# A minibinder against Hyphomicrobiales phasin

A helical phenylalanine, ringed by binder side chains, was the landmark of this site on phasin from Hyphomicrobiales. Nothing was tested at the bench: all structures and effects on binding were computed.

Target sequence: MADKTAFEIPEPMRTFADKSVDQAKKAFDDFMTATVKAIDKAETSAKSLQSGTQDLNRQAIGFVEENVAATFEFAQKLVRAKTIEEFGELQKEFLAKQAEAVRGQSQNLTEMMGRVASDAATKAKG

Starting binder, 83 residues: SSLSERDRRNIKEIAENMEAQLESGIFLAAAISAEAIVELFSEEARRVLVEELKKIIERREREGKNGLPTEALKAMAKFLENA

The predicted pose of the binder on its target:
């Protein structure tokens, strides 16, 4: 009986799913607002900055969007979990998928940062 | 009313998965996992999970791993314990 009670999907579960999605959306919206503002500030100051820095920021934003979308899909699967075992399997599956995605994103950003640093050194300001 | 050994093993794995999520920098997914646990897990299962998280935290401190992932684990354990 306790095991069944632990994994029933009551109305609070539907409310939790809605709240979690709303919280993630709000966090994403706040992050995007701050990022756009930072990009605008960087572009205003970038009369002396490289286009590589702008490309790096845009790429980073794209990766954040991908990661948030993947996390929403993960959350949707979690609310349908019926057992502790299924919950753990969903976590493991997401971790493997996301680790692979982040590895590729990290390689891309590292290459771009290298180009930004190299371009900055070539255009010595002093 | 007591958790099975299989359930306890699965809960230990879930705690280890949360550690892995935080080590990989996937903090949002870890936070969502913690909120889902509050809604889906029985009080007994959640208490066992908190116990497993505390064991992981103690191990990490003993190993000198005192960075951001360990602090996030502590915050998560406190969140689950007080929920």
């Amino acid at each position: 009986m306790a095991d069944k009670t632990a994994f029933e999907i009551p109305e609070p579960m539907r409310t939790f799913a809605d709240k979690s999605v709303d919280q993630a959306k709000k966090a994403f919206d706040d992050f995007m607002t701050a990022t756009v503002k930072a990009i605008d500030k960087a572009e205003t100051s970038a009369k002396s900055l490289q286009s590589g820095t702008q490309d790096l920021n845009r790429q980073a934003i794209g990766f954040v969007e991908e990661n948030v979308a993947a996390t929403f899909e993960f959350a949707q699967k979690l609310v349908r979990a019926k057992t502790i075992e299924e919950f753990g399997e969903l976590q493991k599956e997401f971790l493997a998928k996301q680790a692979e995605a982040v590895r590729g994103q990290s390689q891309n950003l590292t290459e771009m940062m290298g180009r930004v640093a190299s371009d900055a050194a070539t255009k010595a300001k002093g | 009313s007591s958790l099975s050994e299989r359930d306890r093993r699965n809960i230990k794995e879930i705690a280890e998965n949360m550690e892995a999520q935080l080590e990989s920098g996937i903090f949002l997914a870890a936070a969502i996992s913690a909120e889902a646990i509050v809604e889906l897990f029985s009080e007994e299962a959640r208490r066992v999970l908190v116990e497993e998280l505390k064991k992981i935290i103690e191990r990490r401190e003993r190993e000198g791993k005192n960075g951001l992932p360990t602090e996030a684990l502590k915050a998560m354990a406190k969140f689950l314990e007080n929920a």

That landmark, the target's Phe87, met both of the binder's first two helices. Each step applied swaps to the baseline, meaning the best binder so far.

## Helix 1 and its neighbours

Step 1, N17T+E39A, had an estimated affinity above that of the starting design and became the baseline. In helix 1, the binder's Asn17 had hydrogen-bonded to target Gln91 and the Gly88 backbone; threonine instead packed against target Gln91, Lys92 and Leu95. In helix 2, Ala39 lost the glutamate's contact with target Phe16, while binder Gln21 reached target Leu95. Added packing may have helped, but the swaps were not separated.

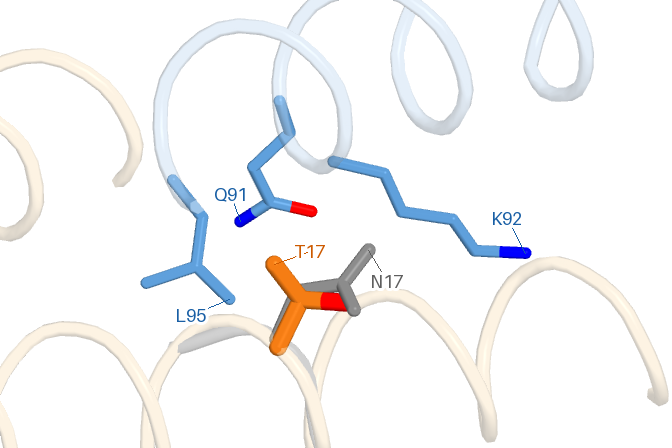
N17T (old side chain gray, new orange) beside target Gln91, Lys92 and Leu95 (blue), with the old binder laid onto the new pose. Only one of the repeated predictions is pictured each time, with dashes for its possible hydrogen bonds; the text goes by what most predictions agree on, which may be fewer bonds.

In step 2, I14F+I26G, predicted affinity fell sharply, and no reliable complex emerged. The binder's Ile14 had rested on target Phe87 and Gly88, and its loop residue Ile26 on target Leu95 and Gln98. A ring may have been too bulky at 14, while glycine removed the side chain at 26.

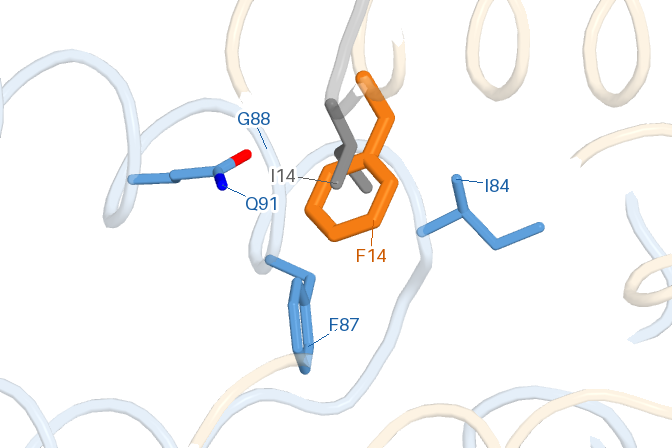
I14F with target Ile84, Phe87, Gly88 and Gln91.

The modelled effect of step 3, I11V+I14N, was strongly negative, again without a dependable pose. Valine shortened the helix 1 side chain lying on target Ile84, and asparagine put a polar amide where the binder had covered target Phe87. Either could have weakened this hydrophobic patch.

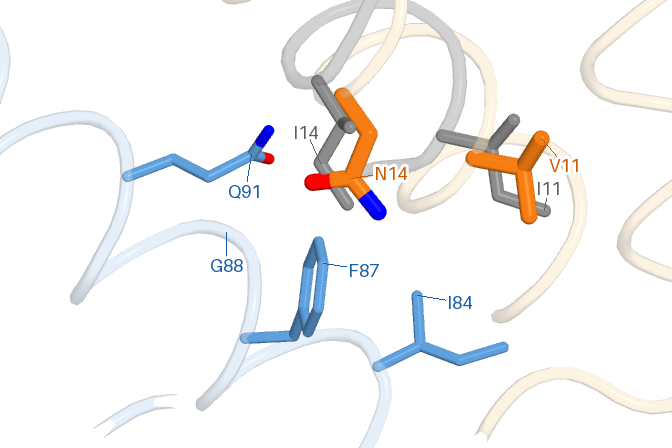
I11V+I14N with target Ile84, Phe87, Gly88 and Gln91.

## Around the end of helix 2

Step 4, L40R+F41M, was estimated to bind less tightly than the baseline. The binder's Leu40 had packed against target Phe7 and Phe87; arginine traded this for a hydrogen bond to the target's Val79 backbone. Met41, in the following loop, kept the phenylalanine's contacts with target Ile84 and Phe87. The pose moved and binder Phe79 met target Met13, apparently without repaying the lost packing.

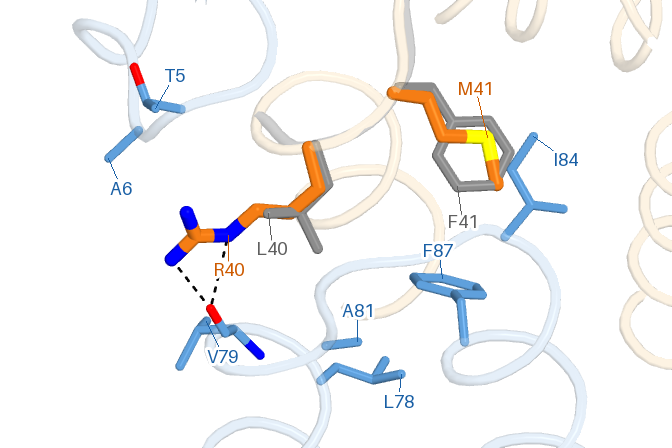
L40R+F41M near target Val79, Ile84 and Phe87, with the old binder laid onto the new pose.

Predicted affinity was roughly maintained in step 5, T17N+A36V+L40Y, and the baseline stayed. Binder Asn17 regained its hydrogen bond to target Gln91, and Val36 touched target Leu78 and Phe87 as alanine had. Tyr40 left the target's phenylalanines to pack on Val79 and bond to its backbone. In the shifted pose, the binder's Ile14 backbone bonded to target Gln91, but Gln21 left target Leu95, so gains and losses may have cancelled.

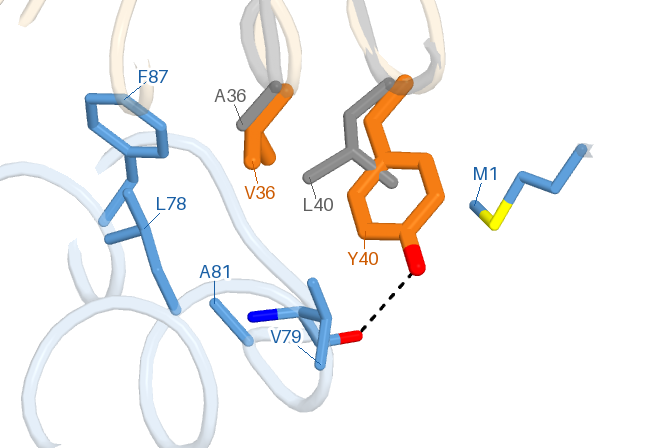
A36V+L40Y near target Leu78, Val79 and Phe87, with the old binder laid onto the new pose.

Step 6, E35D+F41Y, had a strongly negative computed effect on binding, and the binder could not be placed reliably. Aspartate shortened the helix 2 residue that had touched target Gln23. Tyrosine added a hydroxyl to the ring lying against target Ile84 and Phe87, potentially costly in nonpolar surroundings.

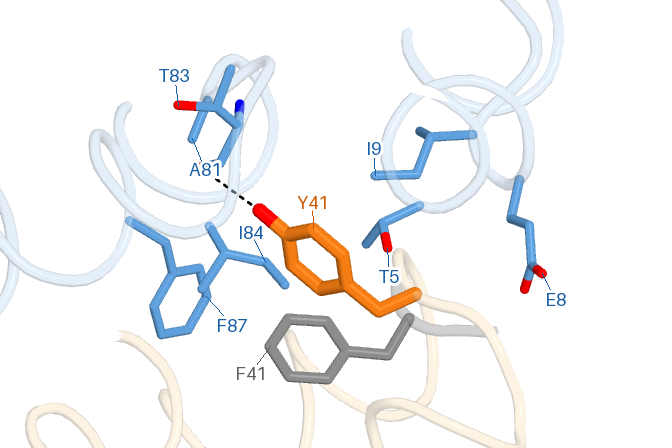
F41Y near target Ile84 and Phe87.

For step 7, N10Q+F41L, estimated affinity was far below the baseline's and the pose was uncertain. Glutamine lengthened the helix 1 contact with target Glu85, and leucine removed the ring beside target Ile84 and Phe87. Each replacement of binder Phe41 had now fared poorly, hinting that its shape mattered, though none was tried alone.

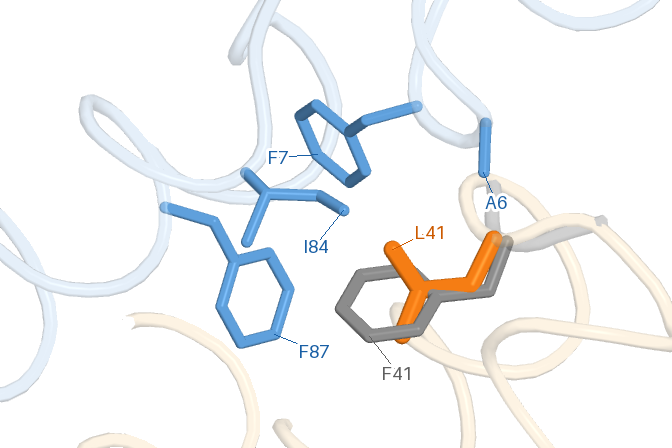
F41L near target Ile84 and Phe87, with the variant laid onto the earlier pose.

Predicted affinity decreased in step 8, L3I+A29V+L40G, which gave no trustworthy pose. Binder Leu3 had made no lasting contact, but Ala29 in helix 2 had sat against target Phe74 and Phe94, where valine may have been crowded. Glycine at 40 removed the packing on target Phe7 and Phe87 and could also have loosened the helix.

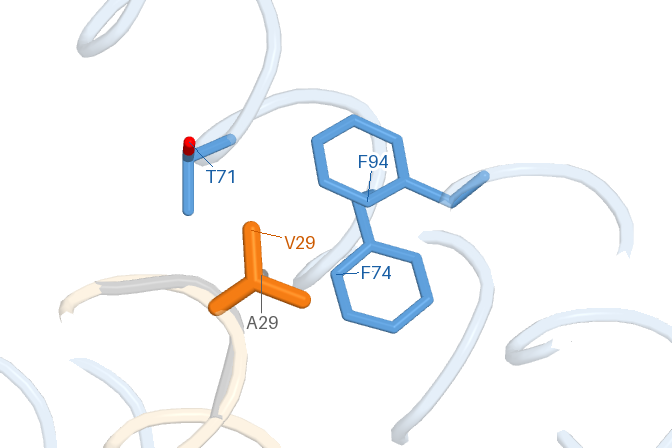
A29V with target Thr71, Phe74 and Phe94, the variant laid onto the earlier pose.

The predicted effect of step 9, R6K+I14F, was strongly negative, with no convincing complex. Lysine kept the charge with which binder Arg6 had formed a salt bridge to target Glu85. Since I14F had now done badly with different partners, crowding against target Phe87 and Gly88 seemed the likelier cause.

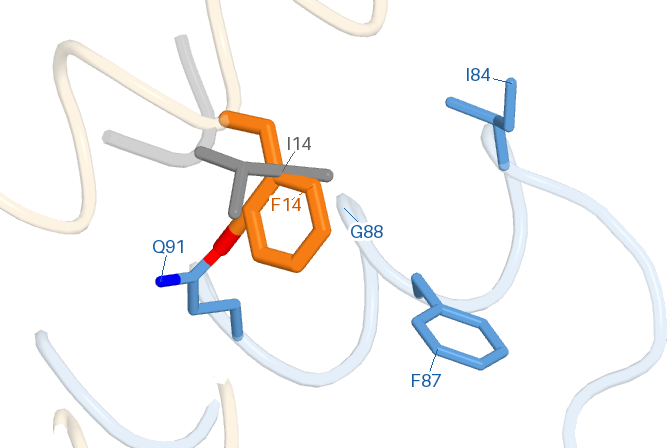
I14F with target Ile84, Phe87, Gly88 and Gln91.

Step 10, E35F+L40F, came out below the baseline in estimated affinity. Binder Phe35 lost the glutamate's contact with target Gln23 and found no steady replacement. Phe40 kept target Phe7 and reached Ile9 and Val79, but left Phe87. The contacts did not show which swap was responsible.

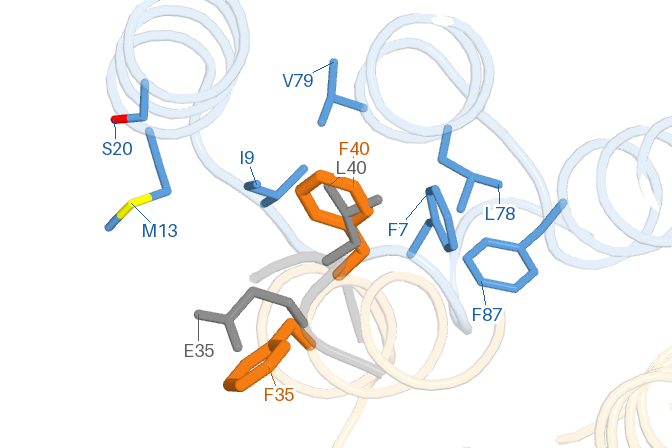
E35F+L40F near target Phe7, Ile9, Ser20, Val79 and Phe87.

## The middle of helix 2 and its flanks

Predicted affinity increased in step 11, T17N+S33E+L40Y, which became the baseline. The binder's Ser33 had only grazed the target; glutamate packed against target Phe74, Phe87 and Gln91 and hydrogen-bonded to Gln91. Binder Asn17 and the Ile14 backbone also bonded to that glutamine. Tyr40 exchanged target Phe87 for Ile9 and Val79, keeping Phe7 and bonding to the Val79 backbone. The pose shifted, and binder Ala36 left target Phe87. The neutral step 5 had carried A36V instead of S33E, which suggested, without isolating it, a role for glutamate's reach and polar tip.

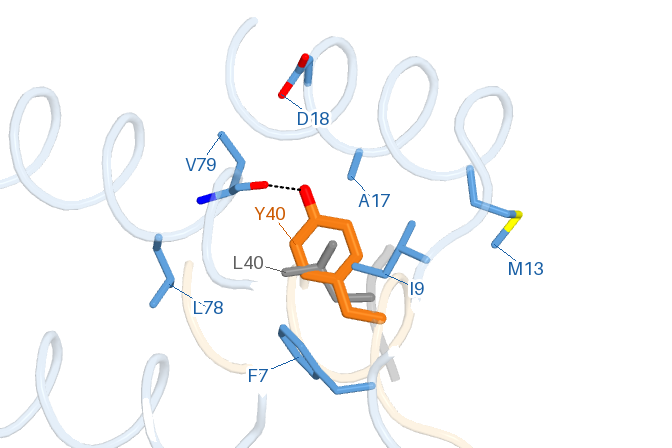
L40Y near target Phe7, Ile9, Met13 and Val79.

Step 12, Q21R+I26Q, had a strongly negative modelled effect and left the pose unresolved. Binder Gln21 had touched target Leu95, and Ile26 had lain against target Phe94, Gln98 and Ala99. A new positive charge and a polar loop residue may have suited this largely nonpolar patch poorly.

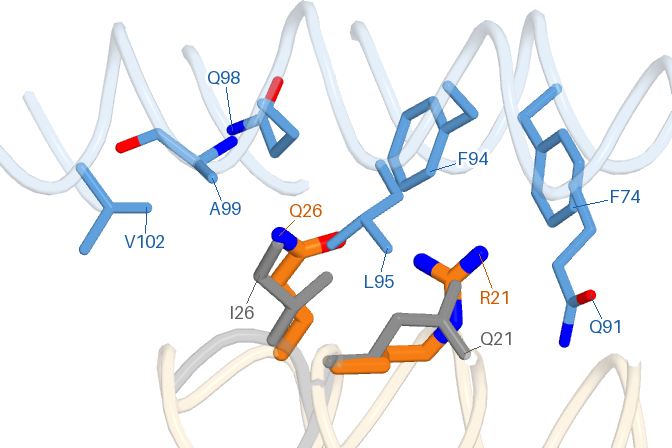
Q21R+I26Q near target Phe94, Leu95, Gln98 and Ala99, with the variant laid onto the earlier pose.

The estimated affinity of step 13, E33T+Y40L, was lower than the baseline's. Binder Thr33 touched only target Phe87, losing Phe74 and the bond to Gln91. Leu40 packed on target Val79 and Phe87 but gave up Phe7, Ile9 and the backbone bond. The shifted pose offered some new contacts, yet the shorter side chains apparently lost more than they gained.

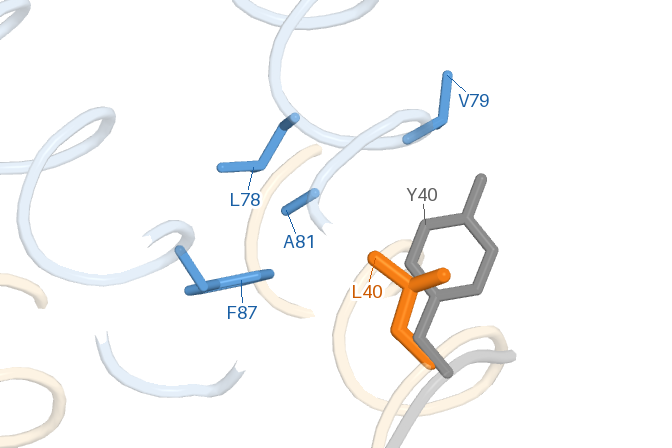
Y40L near target Leu78, Val79 and Phe87, with the old binder laid onto the new pose.

Predicted affinity held about level in step 14, R6Q+D7E+E13S, which was not kept. Helix 1 lost its salt bridges from Arg6 to target Glu85 and from Glu13 to target Lys92, while Glu7 still touched target Ile84. The pose moved, and binder Tyr40 lost target Ile9 and Val79. The salt bridges thus looked dispensable, and even the tyrosine's contacts were not essential here.

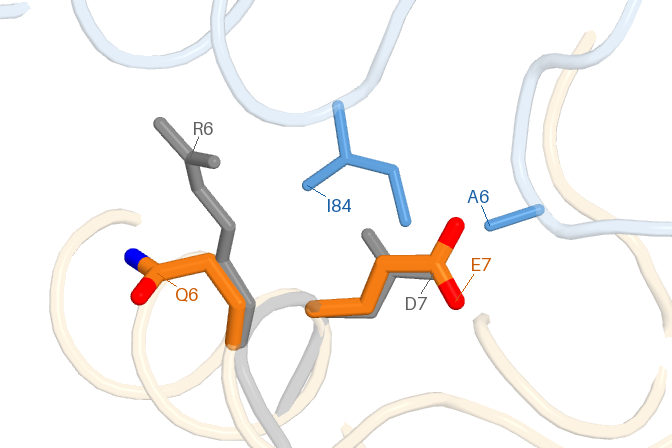
R6Q+D7E near target Ala6 and Ile84, with the old binder laid onto the new pose.

The computed effect of step 15, E33R+A45D, was strongly negative, with no settled pose. Arginine reversed the charge and added bulk where binder Glu33 had fitted among target Phe74, Phe87 and Gln91. In helix 3, aspartate put a charge where alanine had brushed the target's hydrophobic Ile84. Either could have been disruptive.

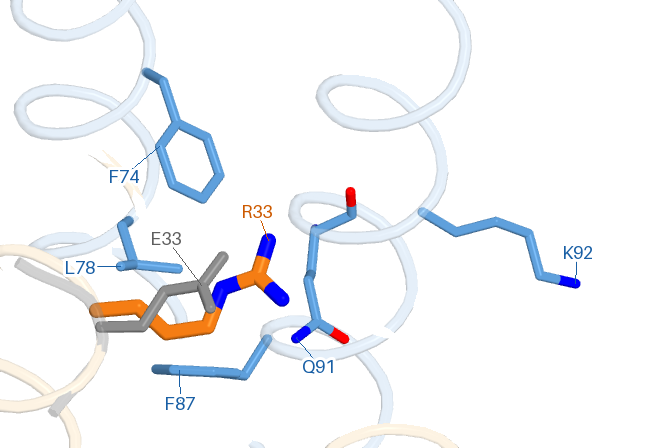
E33R near target Phe74, Leu78, Phe87 and Gln91, with the variant laid onto the earlier pose.

Step 16, I14N+E33Y, was estimated to bind far more weakly than the baseline and could not be positioned reliably. Both binder residues had packed on target Phe87 and Gln91. Asparagine again made position 14 polar, and tyrosine may have been too broad for the glutamate's space.

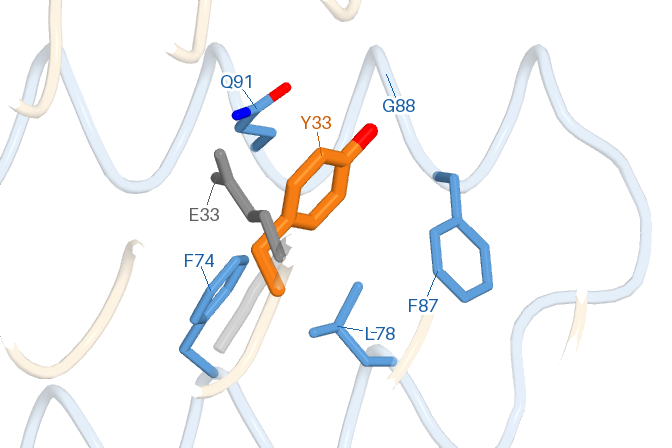
E33Y with target Phe74, Leu78, Phe87, Gly88 and Gln91.

## Around the turn between helices 1 and 2

Predicted affinity decreased in step 17, I26V+L28Y. Binder Val26 kept target Phe94 and Gln98 but lost Ala99, and Tyr28, early in helix 2, kept target Thr71 but lost Val68. As the pose shifted, binder Ala20 also left target Leu95. Thinner packing around the turn was a plausible cause.

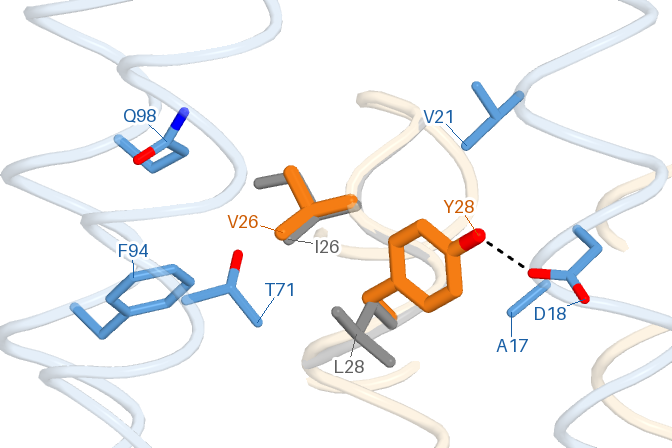
I26V+L28Y near target Thr71, Phe94 and Gln98, with the old binder laid onto the new pose.

Step 18, Q21E+A36V, had a positive predicted effect on binding and became the baseline. Binder Glu21 touched target Leu95 as glutamine had. Val36 kept target Leu78 and reached Phe87, while Glu33 also gained target Leu78. Valine may have filled a gap, though it had brought no net gain in step 5, and the new charge could have contributed.

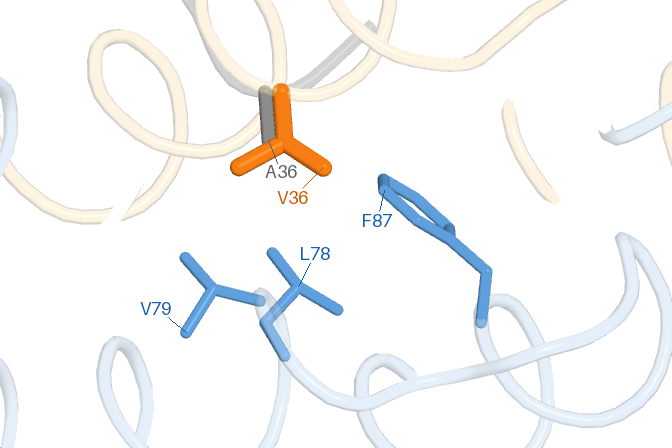
A36V with target Leu78, Val79 and Phe87.

Step 19, S24I+I26A, exceeded the baseline in estimated affinity and was kept. Late in helix 1, binder Ser24 had scarcely reached target Ala99 and Val102; isoleucine packed on Gln98 and Ala99. Ala26 lost target Gln98 and only brushed Phe94. Position 24 seemed to have taken over the packing, which could explain why a small residue at 26 was tolerated here.

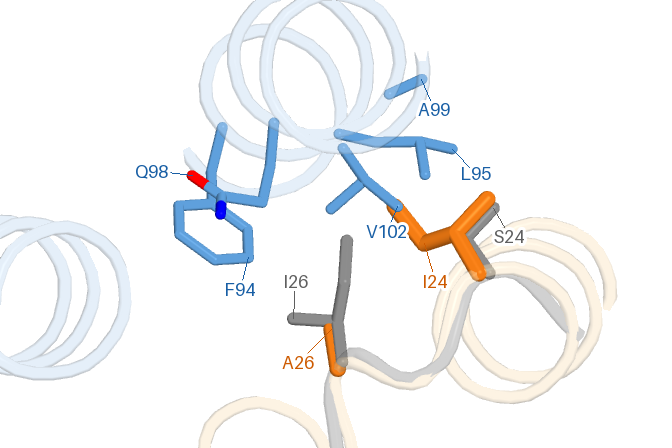
S24I+I26A near target Phe94, Gln98, Ala99 and Val102, with the old binder laid onto the new pose.

## The interface as a whole

The design from step 19 was the best overall, with a confidently modelled interface and a predicted affinity far above the start. It carried Q21E+S24I+I26A+S33E+A36V+E39A+L40Y, with Asn17 restored.

Final binder: SSLSERDRRNIKEIAENMEAELEIGAFLAAAIEAEVIVAYFSEEARRVLVEELKKIIERREREGKNGLPTEALKAMAKFLENA

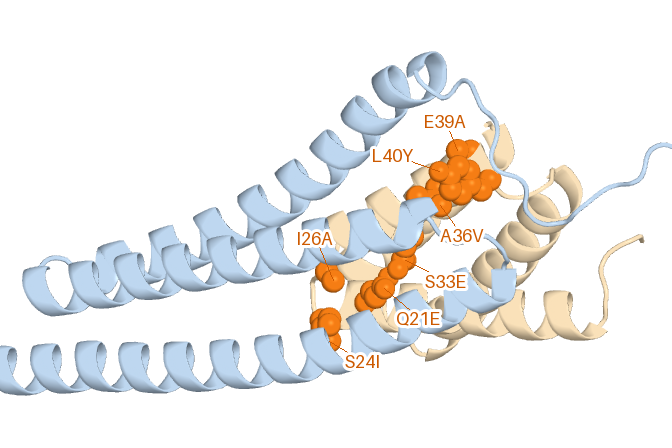
The final complex, with the target pale blue, the binder pale orange and side chains that differ from the start as orange spheres.

The predictions favored a close hydrophobic fit around target Ile84 and Phe87, supplied by binder Ile11, Ile14, Val36, Ile37 and Phe41. Beside it, they favored polar partners for target Gln91: binder Asn17, the Ile14 backbone and Glu33, whose long side chain also lay against nonpolar neighbours. At one end, binder Tyr40 covered target Phe7, Ile9 and Met13 and bonded to the Val79 backbone. At the other, the favored arrangement was a small Ala29 against target Phe74 and Phe94, with Ile24 on target Gln98 and Ala99.

Because swaps always came in groups, the cautions remained inferences. The predictions disfavored an aromatic or polar residue at binder position 14, replacement of Phe41, arginine or tyrosine at 33, and arginine or glycine at 40. They also disfavored giving up Ile26 without new packing nearby, whereas the salt bridges along helix 1 appeared to matter little.